Swaps in a nanobody against ATPase P

The surface the binder covers on ATPase P, from Betaproteobacteria, is a helix, a strand and nearby loops, with a mix of charged, polar and nonpolar side chains. Every structure and every change in binding described here is computed, not measured.

The target, possibly one domain of the protein: MTVCEFGIIGMRDEQCLRTVTNAIQDLPGITHVEITLASGRATIEFGTFVSEADIRQAVEDAGFATE

The starting binder, a nanobody (VHH) of 119 residues: QVKLQESGGGLVQPGGSLRLSCASSVPVSILDGIGWYRQAPGKQRELVAGIASNGSTKYADSVKGRFTISRDDAKNTVFLQMNSLTTEDTAVYYCNAELRRGDTLSDYWGQGTQVTVSS

In silico complex, binder last:
């Protein structure tokens, strides 16, 4: 199991939070997704089929920048 | 941290039944939602059944009338009773839990259990 943490920019409300969460959990091998709306912090636990880069790309494809 | 462990998968003939279990490391009564998803080869993961903290249930149209989700709060376990199985029910079945704490949303997934329906 691997864990990554990164920031997500542009989430303004609950709908944004749900959209990003759904985008991440659609990736194979995600076991835990934790995102805090106010801070924009994301903590993701995942297996060997996905990388932090894949996770960040999914967030960006959903319309939100990562830092 | 919530840990989920599925069990009860296996090989079954068409028309048969299986009961899946999902054991939770925390009381299931504190989770905002818990349920089952499945993923067949080459397909996207899809919701099968869910049960909310207030006891409300929902089911995918393809399983209504055949599958029943239930929970046992004393055992911290959620069950999926699967009846009248067909080959199209063959998939890896995953337990999923959702927990909300303030403005933080957490989703947890189990490792999955294989269900194979074959004559």
């Amino acid at each position: 199991m691997t864990v990554c943490e990164f920031g997500i920019i542009g989430m303004r409300d609950e709908q944004c939070l749900r959209t990003v969460t759904n985008a991440i959990q659609d990736l194979p091998g995600i076991t835990h997704v934790e995102i805090t709306l106010a801070s924009g912090r994301a903590t993701i636990e995942f297996g060997t089929f996905v990388s932090e880069a894949d996770i960040r790309q999914a967030v960006e494809d959903a319309g939100f920048a990562t830092e | 941290q919530v840990k989920l462990q599925e069990s009860g998968g296996g090989l079954v003939q068409p028309g048969g039944s299986l009961r899946l279990s999902c054991a939770s490391s925390v009381p299931v009564s504190i989770l905002d939602g818990i349920g089952w998803y499945r993923q067949a080869p080459g397909k996207q993961r899809e919701l099968v059944a869910g049960i909310a903290s207030n006891g409300s249930t929902k089911y995918a149209d393809s399983v209504k009338g055949r599958f029943t989700i239930s929970r046992d709060d004393a055992k911290n376990t959620v069950f999926l009773q699967m009846n009248s199985l067909t080959t199209e029910d063959t998939a890896v079945y995953y337990c999923n839990a959702e927990l909300r704490r303030g403005d933080t949303l957490s989703d947890y997934w189990g490792q999955g259990t294989q269900v194979t329906v074959s004559s």

Numbering runs sequentially along each chain, not by an antibody scheme. All swaps are in the binder, whose variable loops are CDR1, CDR2 and CDR3. The starting design, which has no reliable predicted placement on the target, is the first running best.

1. Q: What's the predicted effect on binding of E to D at position 98, in CDR3? A: Negative. The swap keeps the charge and shortens the side chain. Neither version is placed reliably, so contacts cannot explain the decline.

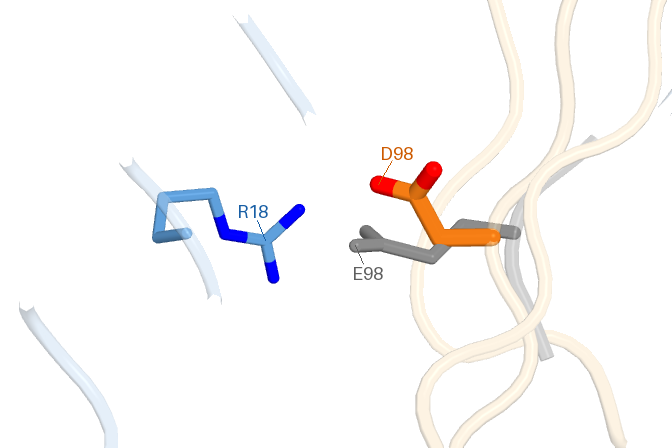
E to D at position 98 beside target R18, with the old side chain gray, the new one orange and the target's residues blue. In every panel, a dashed line is a polar contact in that particular model; some don't hold up in repeat predictions, and the text doesn't count them.

2. Q: Is E to Y at position 98, with D to F at position 103, neutral for predicted binding? A: No, it's detrimental. Two CDR3 acids become aromatic, and the placement stays uncertain. Neither swap can be blamed alone.

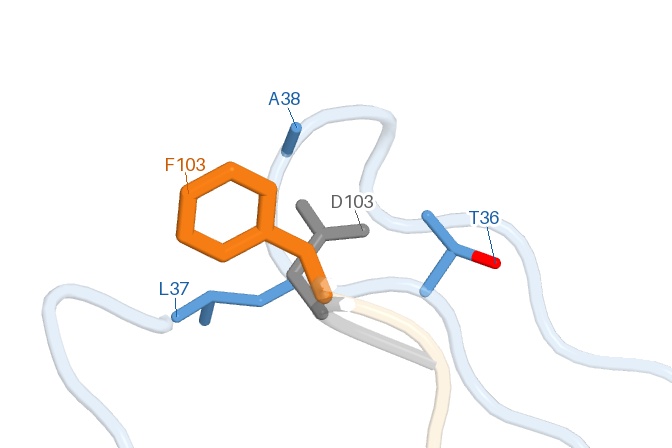
D to F at position 103, with target T36, L37 and A38.

3. Q: If you tried E to W at position 98, what outcome for binding would you anticipate? A: A predicted decline, again without a dependable pose. Both a shorter acid and a bulky ring fare worse, suggesting that glutamate's length and charge suit this position.

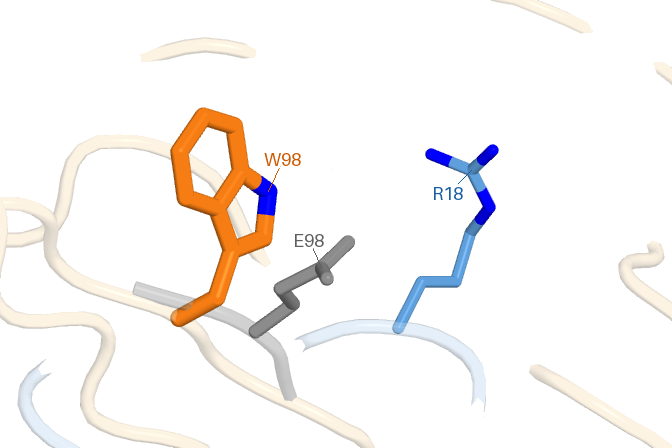
E to W at position 98, with target R18.

4. Q: If Y to P at position 108 were the only difference from the running best, would predicted binding remain the same? A: Yes, about the same. The proline replacing this CDR3 aromatic makes no lasting contact with the target, and the swap is not kept.

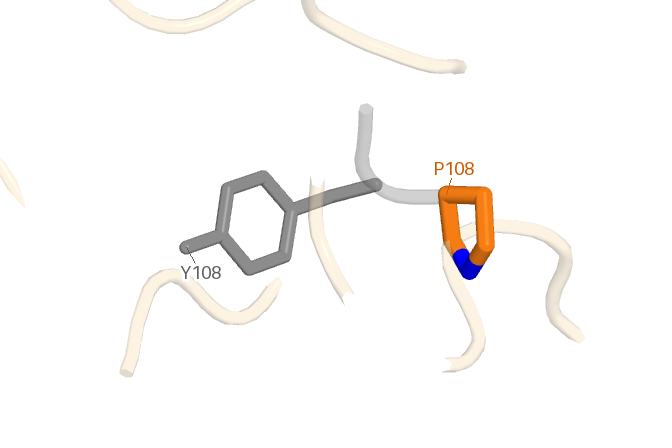
Y to P at position 108, with the old binder laid onto the new pose and no target residue near enough to draw.

5. Q: Does R to T at position 100 reduce predicted affinity? A: Yes, it seems to decrease. A long, positive CDR3 side chain becomes short and neutral, but there is no trustworthy pose to show what is lost. The starting design remains the running best.

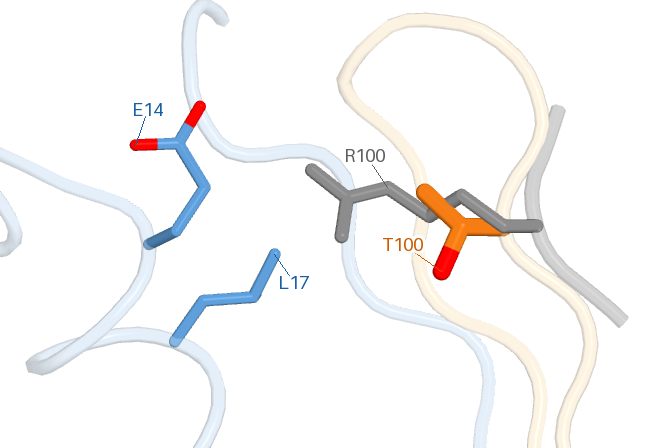
R to T at position 100, with target E14 and L17.

6. Q: Does L to F at position 31, in CDR1, improve or worsen predicted binding? A: It improves it greatly, and joins the running best. The binder now has a defined pose, with CDR3 along the target's strand. F31 itself has no steady partner on the target, so direct contacts don't explain the gain; the ring may help shape the binder's loops.

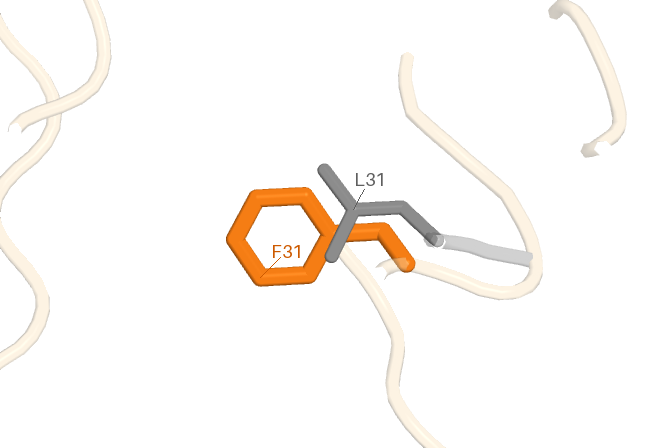
L to F at position 31, with no target residue near enough to draw.

7. Q: What's the predicted effect on binding of S to T at position 106, in CDR3? A: Strongly negative. S106 hydrogen-bonds to target E34, whereas the variant has no reliable placement. Threonine keeps the hydroxyl, so its extra methyl, branching near the backbone, may be what fits poorly.

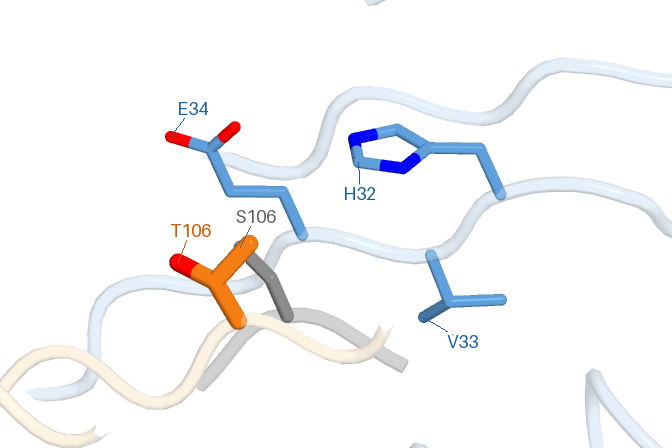
S to T at position 106, with target H32, V33 and E34.

8. Q: With F31 in the binder, is E to D at position 98 neutral for predicted binding? A: No, it's detrimental. E98 forms a salt bridge with target R18, which the shorter aspartate apparently cannot reach. The hydrogen bond from binder Y108 to target H32 also disappears.

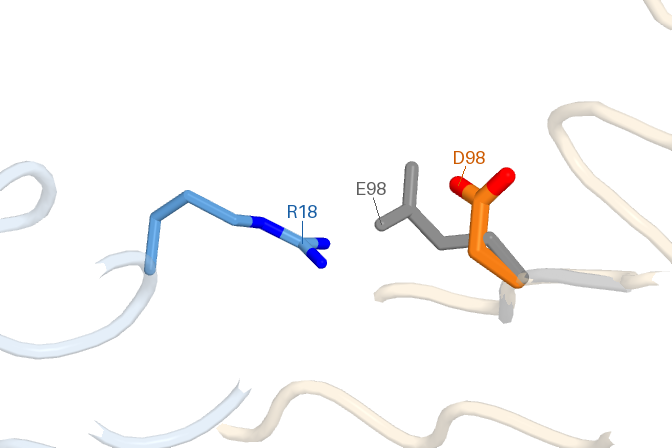
E to D at position 98, with target R18.

9. Q: If you tried R to P at position 100, what would you anticipate for binding? A: A large predicted decline. R100 forms a salt bridge with target E14, and with proline the whole pose becomes uncertain. Besides removing the charge, proline restricts the backbone and may distort CDR3.

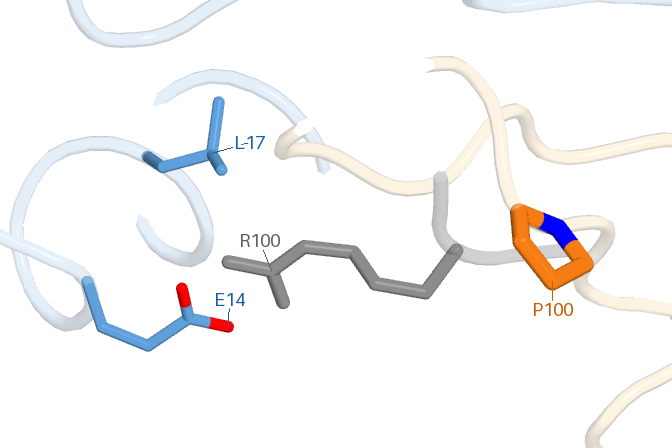
R to P at position 100, with the variant laid onto the earlier design's pose beside target E14 and L17.

10. Q: If R to K at position 100 were the only difference, would predicted binding remain the same? A: Yes, roughly. Lysine loses the bridge to target E14 and only grazes target R18, so a long, positive side chain may matter more than that particular bridge. The running best keeps arginine.

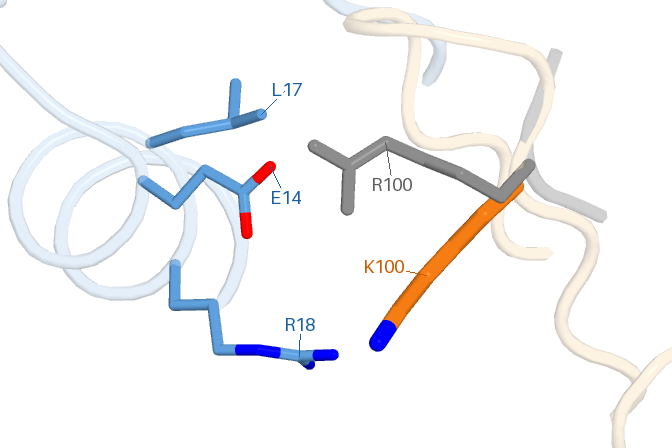
R to K at position 100, with target E14, L17 and R18.

11. Q: Does R to A at position 100 reduce predicted affinity? A: Yes, it seems to decrease. Alanine loses the bridge to target E14 and finds no other partner. Unlike lysine, it also gives up length and charge, which plausibly accounts for the difference.

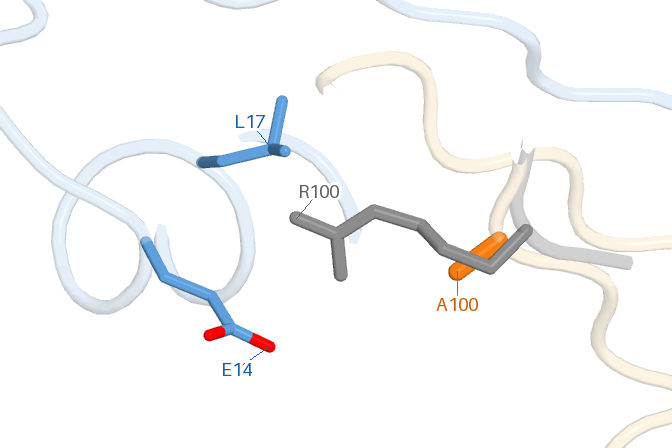
R to A at position 100, with target E14 and L17.

12. Q: Can you tell me whether D to V at position 107, in CDR3, improves or worsens predicted binding? A: It improves it greatly, and is carried forward. Both residues pair backbone to backbone with target V33. Elsewhere, binder framework R45 gains a hydrogen bond to the backbone of target Q25, while binder Y108 loses its bond to target H32. Valine favors a strand conformation and is easier to bury than a charge, which may support the pairing.

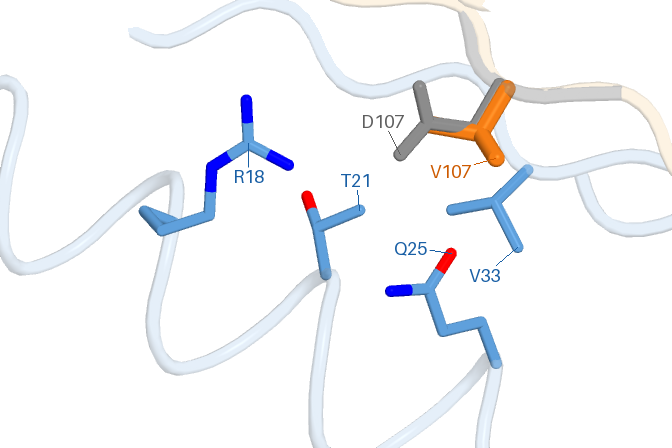
D to V at position 107, with target R18, T21, Q25 and V33.

13. Q: What's the predicted effect on binding of N to D at position 54 with S to N at position 106? A: Positive, and both enter the running best. Position 54, in CDR2, has no persistent target contact either way. Where S106 hydrogen-bonds to target E34, the longer N106 rests against E34 and hydrogen-bonds to target H32. That is a plausible source of the gain, but neither swap is tested alone.

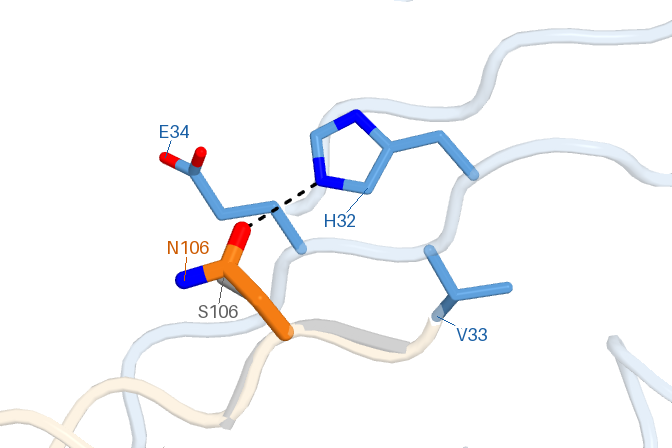
S to N at position 106, with target H32, V33 and E34.

14. Q: Is L to K at position 105, in CDR3, neutral as far as predicted binding goes? A: No, it's detrimental. Leucine nestles against L17 and T21 on the target's helix. Lysine keeps the L17 contact and the backbone bond to target I35 but loses T21, suggesting that this spot prefers a nonpolar side chain. Binder E98 also loses its bridge to target R18, and binder T104 its packing against target T36, while binder D103 gains contacts with target L37 and A38.

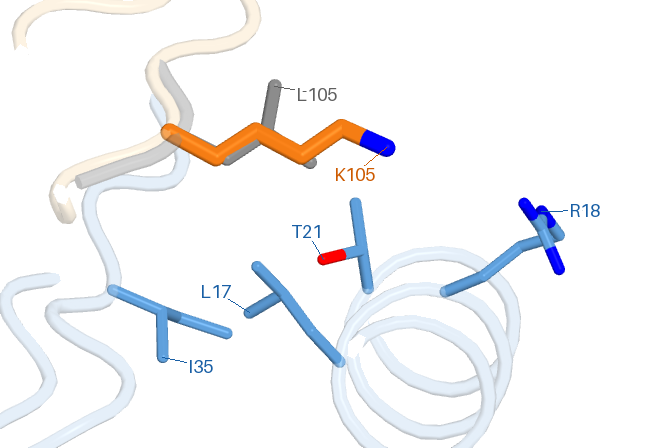
L to K at position 105, with target L17, R18, T21 and I35.

15. Q: If you tried D to W at position 103 with N to K at position 106, what would you anticipate for binding? A: A steep predicted decline. W103 keeps the backbone pairing with target L37, but leans on target A38 instead of hydrogen-bonding to its backbone. K106 still lies against target E34 but loses the bond to target H32, and binder R45 loses its bond to target Q25. The missing hydrogen bonds may explain the drop, though the swaps cannot be judged separately.

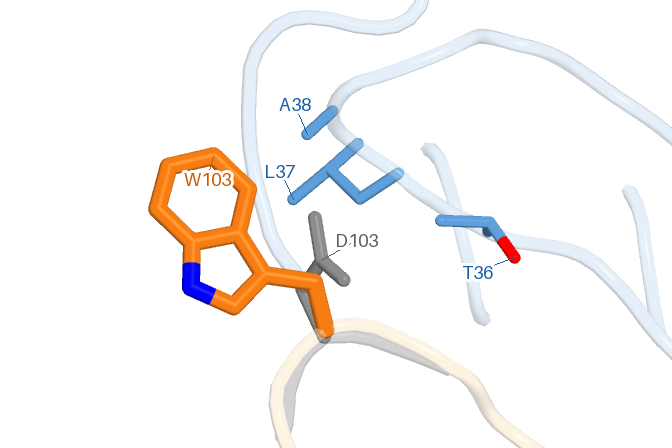
D to W at position 103, with target T36, L37 and A38.

16. Q: If D to T at position 103 and T to I at position 104 were the only differences, would predicted binding remain the same? A: No, it would decrease sharply. T103 stays paired with target L37 but trades the hydrogen bond to target A38 for simple packing. I104 still sits against target E34 and T36, but lacks the hydroxyl to bond with T36. Packing seems a poor substitute for these polar contacts, although neither CDR3 swap is isolated.

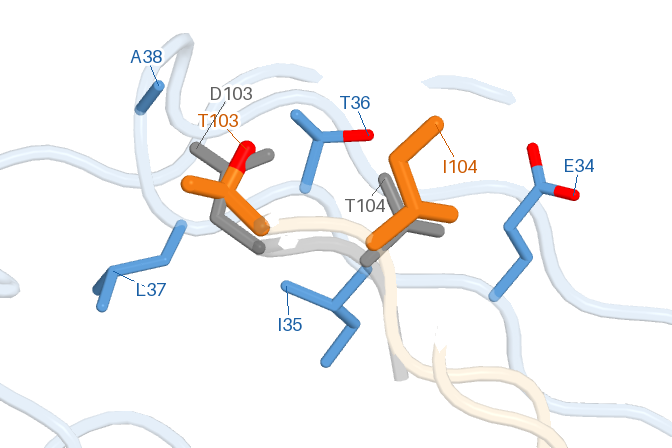
D to T at position 103 and T to I at position 104, with target E34, I35, T36, L37 and A38.

The overall best comes from trial 13 and is predicted to bind far better than the start, with a confidently modelled interface. It carries L to F at position 31, N to D at position 54, S to N at position 106 and D to V at position 107.

Its sequence: QVKLQESGGGLVQPGGSLRLSCASSVPVSIFDGIGWYRQAPGKQRELVAGIASDGSTKYADSVKGRFTISRDDAKNTVFLQMNSLTTEDTAVYYCNAELRRGDTLNVYWGQGTQVTVSS

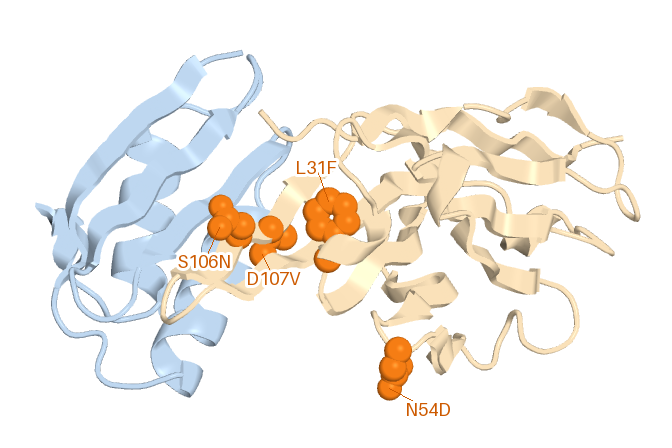
The whole final complex, with the target pale blue, the binder pale orange and the side chains that differ from the start as orange spheres.

What does this target want from a binder? The predictions favor a CDR3 that runs along the target's strand, with binder D103, L105, V107 and framework W109 pairing backbone to backbone with target L37, I35, V33 and T31, respectively. Toward the helix, they favor nonpolar side chains: L105 against target L17 and T21, and V107 against T21 in the final model. Along the strand and the following loop, they favor modest polar ones, with D103, T104 and N106 hydrogen-bonding to target A38, T36 and H32, though that evidence comes from paired swaps.

Complementary charges surround this core: binder E98 with target R18, R100 with target E14, and framework R45 with target D26. Binder Y108 rests on target H32 and W109 on target Q25, while F31 appears to help indirectly. The predictions argue against a shorter acid or an aromatic at position 98, a small neutral residue or proline at 100 (where lysine is tolerated), lysine at 105, threonine at 106 and aspartate at 107.